# Reshaping a minibinder against an Asanoa PRC-barrel domain

The starting design is a 93-residue minibinder that rests its second and third helices against a PRC-barrel domain protein from Asanoa.

Target: MPTADAPNASDAPDAAPEVTTDPPAIAQVTPGMEVQDATGVPVGLVGAVQQPDTEVRPELPAGPAEFFMANGYLLVDRGEQFENNVYVSGDQVDHISGTGDGTLVTLNVSWDELDRAVD

Starting binder: SNVLERMGAEFEREMNEILRKAERVVEAGEPFDQAEWMRRARELAMGTADDMGAEAKKDPGLKKTFKRVRPELVKMYNRAKARIRELAAEAAN

The predicted pose of the binder on its target:
Amino acid sequence: MPTADAPNASDAPDAAPEVTTDPPAIAQVTPGMEVQDATGVPVGLVGAVQQPDTEVRPELPAGPAEFFMANGYLLVDRGEQFENNVYVSGDQVDHISGTGDGTLVTLNVSWDELDRAVD
Amino acid sequence: SNVLERMGAEFEREMNEILRKAERVVEAGEPFDQAEWMRRARELAMGTADDMGAEAKKDPGLKKTFKRVRPELVKMYNRAKARIRELAAEAAN
């Protein structure tokens, strides 16, 4: 029985979509980084970071809390002069830039769209 | 001028005063706490943006002005950070 080998069957199957394996931007975030909104307005400094699928619950109502736990989140420290710290969901982190003490977290939303921490 | 333009002018004056004080510390040869000067600049910029946003929320006629003045606030803040870094480098010599 003649068997013609399929020519070019050795191509790595394009079965997987062209999905990047790059980690989400939040994976690069560490405490102490400065956070700015999409327009460049400073938001504060990163106080805490939780990666996606965390079991650490933020101080938010249950619906938003579950969303943040799934996506990962930042707790952004604004300082004692400001009423509340703010939460940033992992999908609100656009990119990280700079190095060392100049490392900067840039969001894809305006600062006034962020969720404020509850008591 | 409108309230947002006045807030912008006050921000500029206050930021220049922060920088002037930081410059005097370096000129005096005193220890330079870069993080503290950065915090002062950051908190002034954050507080000014909060106040401008609150005014623009109360008066929809200010939205166009806010969109115009916000980039200037950001520019001045970034220049202030750059100046503080220069002063820290000078203090280290």
């Amino acid at each position: 029985m003649p068997t013609a080998d399929a020519p070019n069957a050795s191509d790595a199957p394009d079965a997987a979509p062209e999905v990047t394996t790059d980690p989400p931007a939040i994976a690069q975030v560490t405490p102490g980084m400065e956070v700015q909104d999409a327009t460049g307005v400073p938001v504060g400094l990163v106080g805490a970071v939780q990666q996606p699928d965390t079991e650490v619950r933020p101080e938010l109502p249950a619906g938003p809390a579950e969303f943040f736990m799934a996506n990962g989140y930042l707790l952004v420290d604004r300082g004692e002069q400001f009423e509340n710290n703010v939460y940033v969901s992992g999908d609100q982190v656009d990119h990280i830039s700079g190095t060392g003490d100049g490392t900067l977290v840039t969001l894809n939303v305006s600062w006034d769209e962020l969720d404020r921490a509850v008591d | 001028s409108n309230v947002l333009e006045r807030m912008g002018a006050e921000f500029e004056r206050e930021m220049n005063e922060i920088l002037r004080k930081a410059e005097r510390v370096v000129e005096a040869g005193e220890p330079f706490d870069q993080a503290e000067w950065m915090r002062r600049a950051r908190e002034l910029a954050m507080g000014t943006a909060d106040d401008m946003g609150a005014e623009a929320k109360k008066d929809p006629g200010l939205k166009k002005t806010f969109k115009r003045v916000r980039p200037e606030l950001v520019k001045m803040y970034n220049r202030a950070k750059a100046r503080i870094r220069e002063l820290a480098a000078e203090a280290a010599n």

Both helices meet the target stretch from Thr39 to Leu45 and neighboring Glu34, while helix 2 also reaches target Arg78, Phe82 and Trp111. All structures and binding changes here are computed, not measured.

## p.Ala45Tyr and p.Met46Trp

Binder Ala45 touches target Pro42, and binder Met46 nestles among target Pro42, Val43, Arg78 and Phe82. True or false: making both aromatic costs predicted binding.

True, by a lot. No reliable pose emerges, perhaps because the rings need too much room.

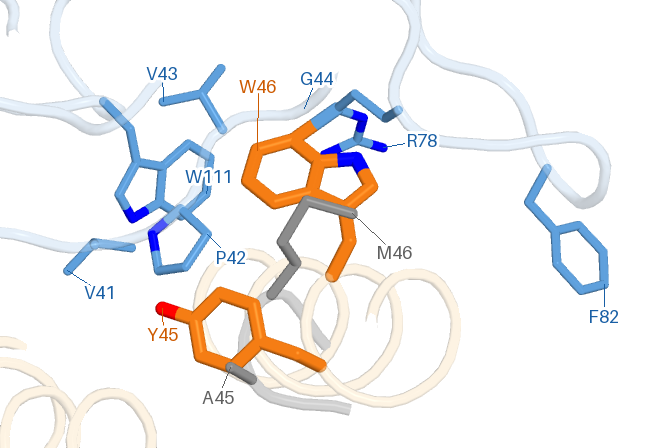
p.Ala45Tyr and p.Met46Trp near target Pro42 and Phe82, with old side chains gray, new ones orange and target residues blue. Here and below, any dashes link polar atoms that lie close in one sampled model; a bond that most other predictions lack is treated as absent in the text.

## p.Arg42Asn and p.Glu43Arg

Binder Arg42 lies across target Glu34, Pro42, Gly44 and Leu45, while binder Glu43 hydrogen-bonds to target Gln81 and touches Phe82. Is the target held more firmly after these changes?

No, far less firmly, the model predicts, and placement is uncertain. Asparagine may lack reach, and the new arginine may repel target Arg78.

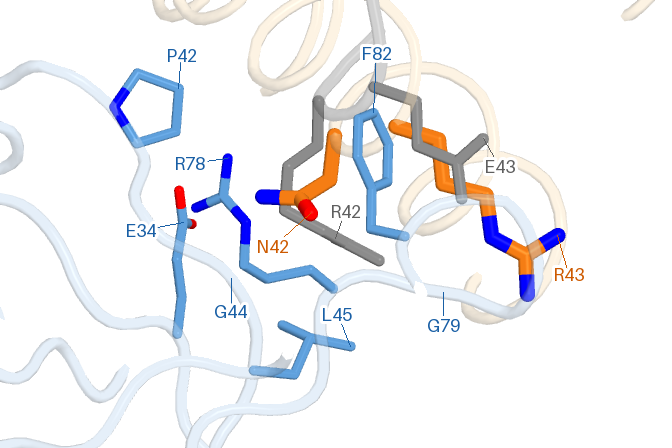
p.Arg42Asn and p.Glu43Arg near target Glu34, Arg78 and Phe82.

## p.Asp50Ile and p.Val74Thr

Binder Asp50 forms a salt bridge with target Arg78 and touches Trp111. Binder Val74 sits against target Gly40 and Val41. Beneficial, detrimental or neutral?

Strongly detrimental to predicted binding. Thr74 keeps valine's contacts and Ile50 meets target Phe82 and Trp111, but the salt bridge disappears, a plausible cost.

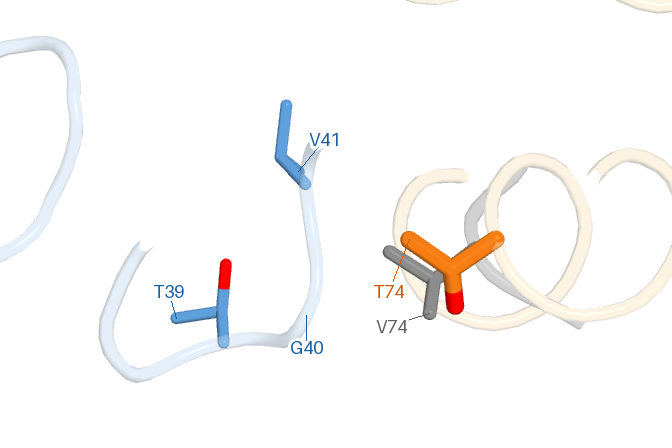
p.Val74Thr beside target Gly40 and Val41.

## p.Arg42His, p.Asp50Ala and p.Tyr77His

Binder Arg42 and Tyr77 both touch target Glu34 and Pro42, with tyrosine hydrogen-bonding to the glutamate. Binder Asp50 pairs with target Arg78. What happens to binding?

It likely plummets. The model finds no convincing arrangement, possibly because three contacts shorten at once.

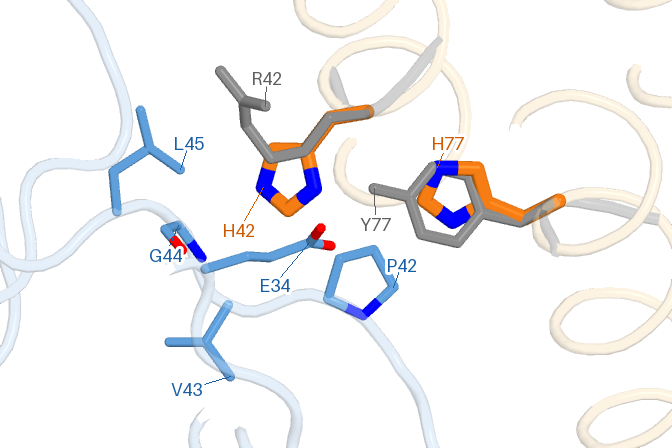
p.Arg42His and p.Tyr77His near target Glu34 and Pro42, overlaid on the earlier pose.

## p.Arg42Tyr and p.Val74Tyr

Binder Arg42 and Val74 cover the target between Gly40 and Leu45. True or false: two tyrosines weaken predicted binding.

True, severely. The pose becomes doubtful, and stiff rings may fit poorly so near the target backbone.

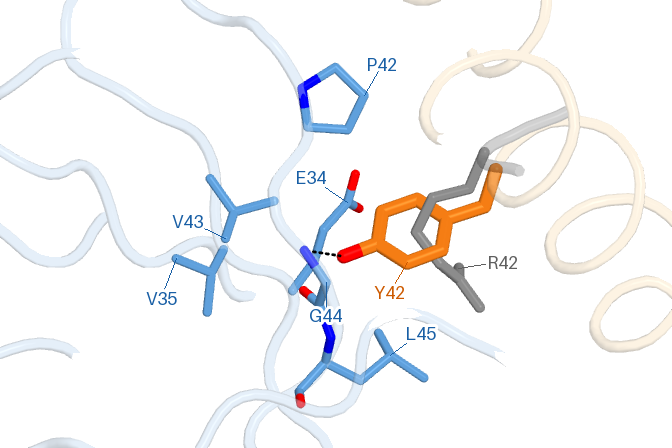
p.Arg42Tyr near target Glu34, Pro42 and Leu45.

## p.Arg42Ser and p.Val74Thr

Would small hydroxyl-bearing residues grip better than binder Arg42, by target Leu45, and binder Val74, by target Val41?

No, the predicted grip is far weaker, with no dependable pose. Serine probably leaves much of arginine's footprint uncovered.

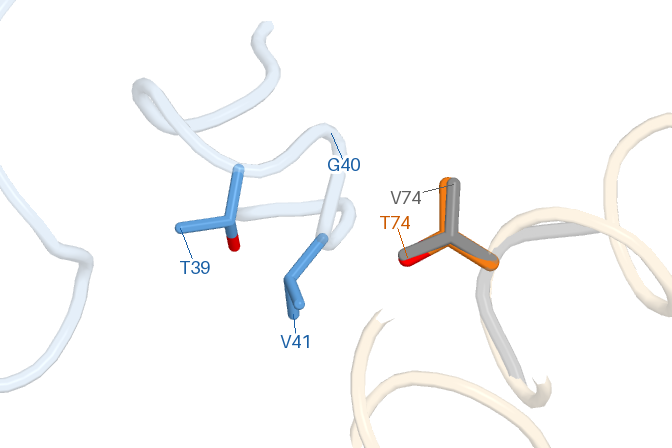
p.Val74Thr by target Gly40 and Val41, overlaid on the earlier pose.

## p.Arg42Leu, p.Ala49Met and p.Tyr77Met

Binder Arg42 and Tyr77 share target Glu34 and Pro42, while binder Ala49 grazes target Val41 and Trp111. Does this hydrophobic trio help, hurt or do neither?

It hurts predicted binding badly, leaving placement unresolved. Target Glu34 may miss its polar neighbors.

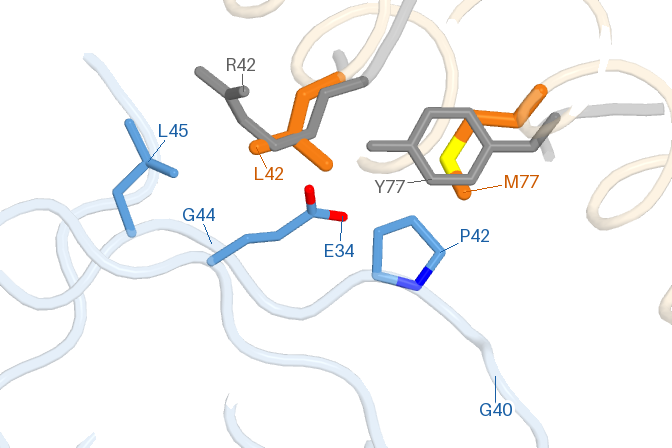
p.Arg42Leu and p.Tyr77Met near target Glu34 and Pro42.

## p.Met46Tyr, p.Arg70Lys and p.Tyr77Arg

Binder Met46 lies between target Pro42 and Phe82, binder Arg70 against target Thr39 and Val41, and binder Tyr77 against target Glu34 and Pro42. Where does binding go?

It likely falls steeply. Without a trustworthy pose, blame is unclear, though a ring at binder position 46 may again crowd the interface.

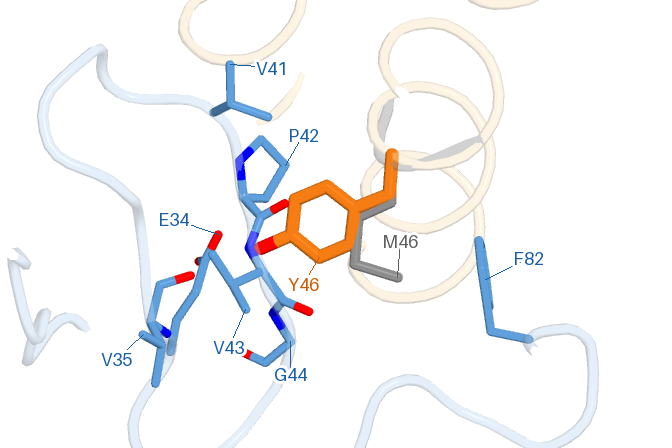
p.Met46Tyr near target Pro42, Val43 and Phe82, overlaid on the earlier pose.

## p.Ala45Leu, p.Asp50Leu and p.Tyr77Leu

Binder Ala45 and Tyr77 touch target Pro42, and binder Asp50 pairs with target Arg78. True or false: three leucines reduce predicted binding.

True, greatly, and the docking is uncertain. Leucine can supply neither aspartate's salt bridge nor tyrosine's hydrogen bond, which may explain it.

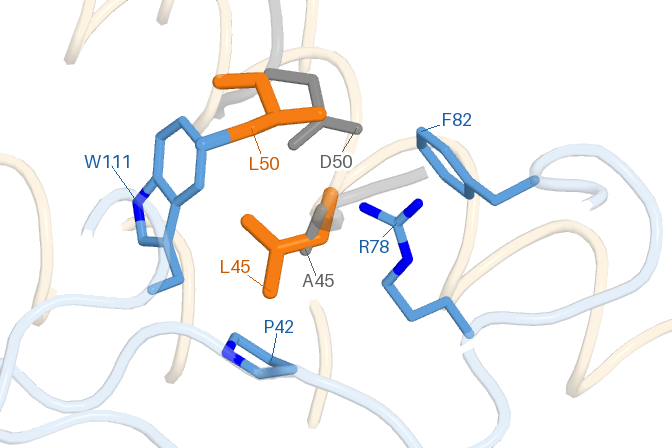
p.Ala45Leu and p.Asp50Leu near target Pro42, Arg78 and Trp111.

## p.Arg39Leu, p.Glu43Asp and p.Asp50Asn

Binder Arg39 has no lasting target contact, while binder Glu43 and Asp50 engage target Gln81 and Arg78, respectively. Do these changes tighten the hold?

No, the predicted hold is much looser, and no clear pose forms. Shortening one acid and neutralizing the other may weaken both links.

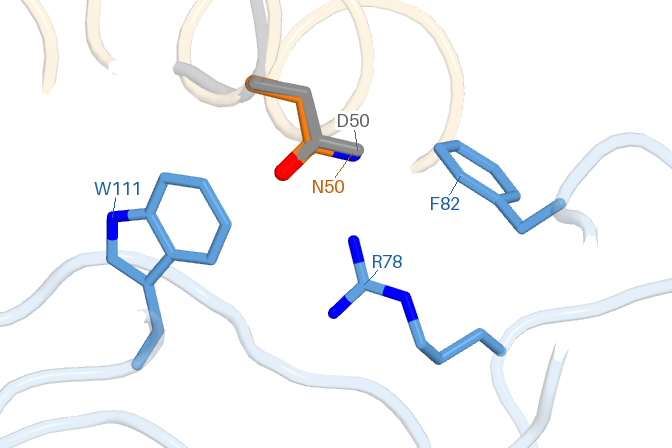
p.Asp50Asn near target Arg78 and Trp111, overlaid on the earlier pose.

## p.Asp50Glu and p.Lys64Glu

Binder Asp50 contacts target Arg78 and Trp111, whereas binder Lys64 has no steady target partner. Which word fits this pair: beneficial, detrimental or neutral?

Beneficial in the prediction, making this the best design so far, so both changes carry forward. Glu50 keeps the salt bridge and Trp111 contact and adds target Phe82, while binder Ala49 settles against target Val41. Extra reach with the same charge plausibly helps, though Glu64 could contribute without touching the target.

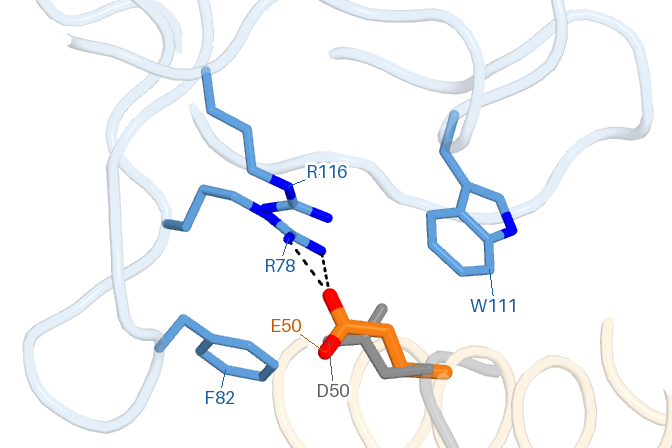
p.Asp50Glu among target Arg78, Phe82 and Trp111.

## p.Lys81Trp and p.Arg85His

Binder Lys81 forms a salt bridge with target Glu34, and binder Arg85 brushes target Gly102. How does binding respond?

It likely drops far below the best design so far, with no settled pose. Losing the charge beside target Glu34 is a reasonable suspect.

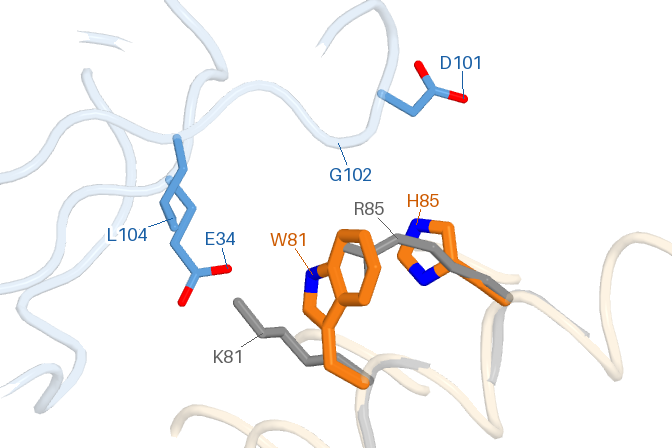
p.Lys81Trp and p.Arg85His near target Glu34 and Gly102, overlaid on the earlier pose.

## p.Arg42Asn and p.Glu43Gly

Binder Arg42 spans target Glu34, Pro42, Gly44 and Leu45, and binder Glu43 leans on target Gln81 and Phe82. True or false: trimming both sacrifices predicted binding.

True, heavily, and placement is unreliable. Both changes remove contact surface, and glycine may also loosen the helix.

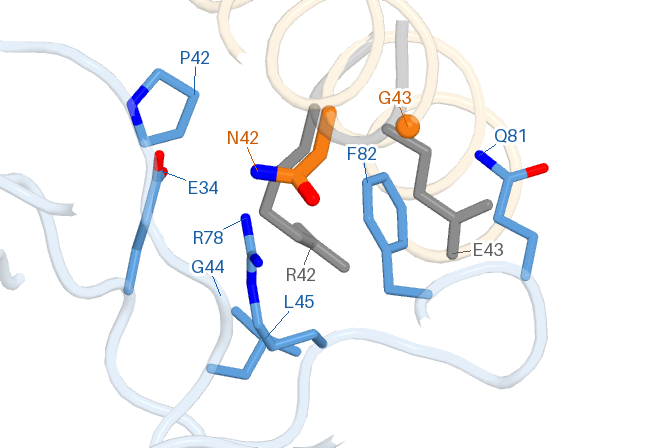
p.Arg42Asn and p.Glu43Gly near target Pro42, Gln81 and Phe82, overlaid on the earlier pose.

## p.Ala45Ile and p.Val74Lys

Binder Ala45 meets target Pro42, and binder Val74 meets target Gly40 and Val41. Do larger side chains bind more firmly?

No, much less firmly in the model. Ile45 still touches Pro42, but Lys74 keeps only Gly40. This close-fitting patch may suit compact, nonpolar residues.

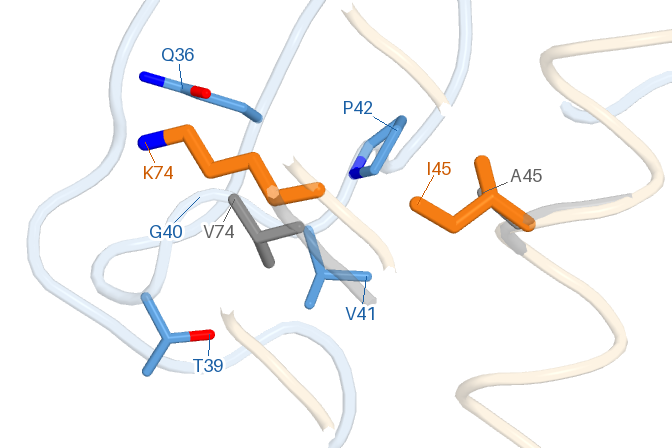
p.Ala45Ile and p.Val74Lys along target Gly40, Val41 and Pro42.

## p.Arg42Lys, p.Val74Leu and p.Arg85Leu

Binder Arg42 and Val74 line the target's Gly40 to Leu45 stretch, while binder Arg85 skims target Gly102. Helpful, harmful or neutral?

Very harmful to predicted binding, with no credible pose. Two changes preserve their chemistry, so shape may matter too.

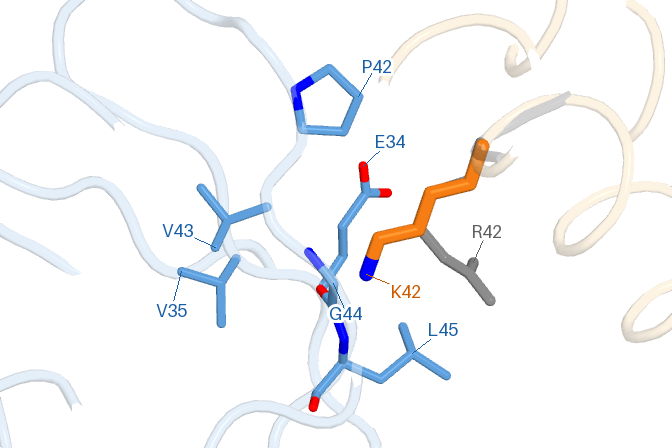
p.Arg42Lys near target Glu34, Pro42 and Leu45, overlaid on the earlier pose.

## p.Gly53Met, p.Arg70Lys and p.Leu73Met

Binder Gly53 and Leu73 make no consistent target contact, and binder Arg70 rests on target Thr39 and Val41. What becomes of binding?

It likely rises, and all three changes join the best design so far. Met53 reaches target Trp111 and Asp112, Lys70 keeps arginine's contacts and hydrogen-bonds to target Thr39, and Met73 grazes target Val41.

The additions apparently outweigh lost packing between binder Ala49 and target Val41, and between binder Tyr77 and target Glu34. No single change earns the credit, and p.Arg70Lys fared poorly in other company.

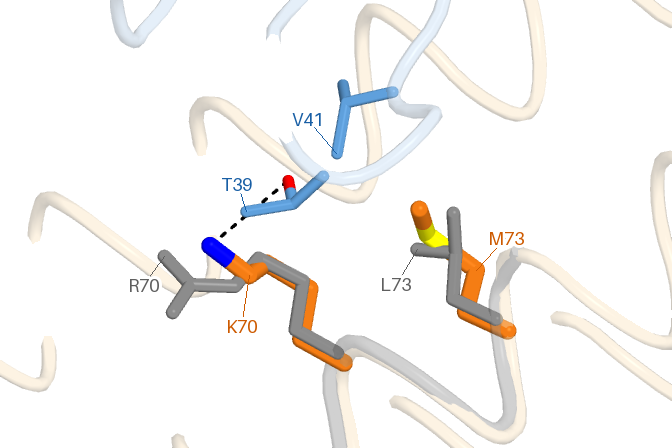
p.Arg70Lys and p.Leu73Met beside target Thr39 and Val41.

## p.Arg42Val and p.Met46Asn

Binder Arg42 covers target Pro42, Gly44 and Leu45, while binder Met46 touches target Pro42 through Gly44, Arg78 and Phe82. True or false: these changes erode predicted binding.

True, sharply. The model cannot place the binder with confidence, and shorter side chains probably leave gaps at the interface's center.

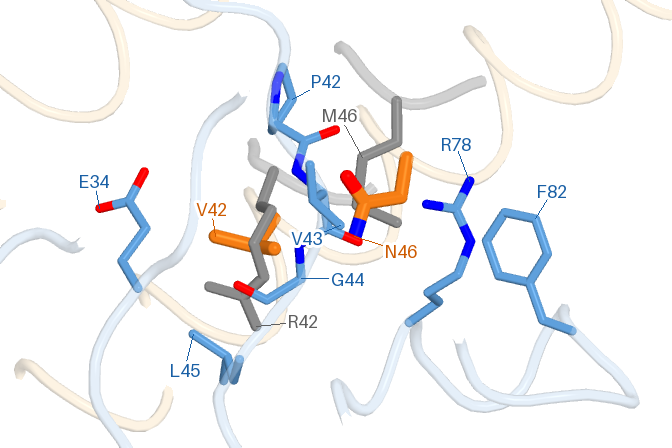
p.Arg42Val and p.Met46Asn near target Pro42, Gly44 and Phe82.

## What this target wants

The best design overall combines p.Asp50Glu, p.Gly53Met, p.Lys64Glu, p.Arg70Lys and p.Leu73Met. It is predicted to bind far better than the start, with a confidently modelled interface.

Final binder: SNVLERMGAEFEREMNEILRKAERVVEAGEPFDQAEWMRRARELAMGTAEDMMAEAKKDPGLKETFKRVKPEMVKMYNRAKARIRELAAEAAN

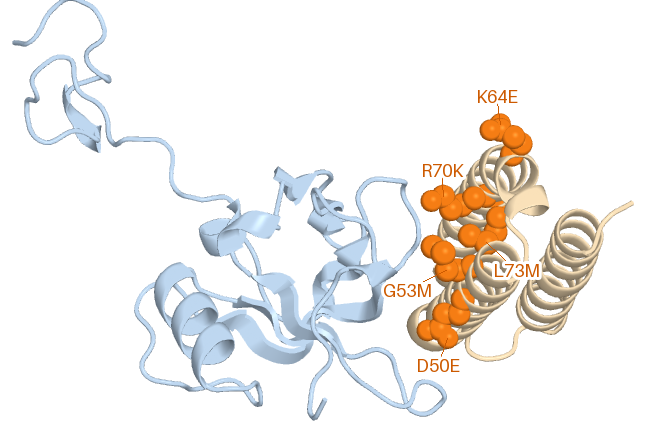
The final complex, with the target pale blue, the binder pale orange and changed side chains as orange spheres.

Every design changed several residues, so preferences at single positions are inferences. On helix 2, the predictions favor long, flexible Arg42 and Met46 over target Pro42 and Gly44, small Ala45 beside them, and Glu43 against target Phe82. They favor an acid at binder position 50 for target Arg78, with glutamate also reaching Phe82, and accommodate Met53 against target Trp111.

On helix 3, they favor Lys70 hydrogen-bonding to target Thr39, compact Val74 against target Gly40 and Val41, and Tyr77 and Lys81 as polar partners for target Glu34.

The predictions discourage replacing binder Arg42, Met46, Val74 or Tyr77, enlarging Ala45, or breaking either salt bridge. They favor keeping this core and extending contacts around its edges.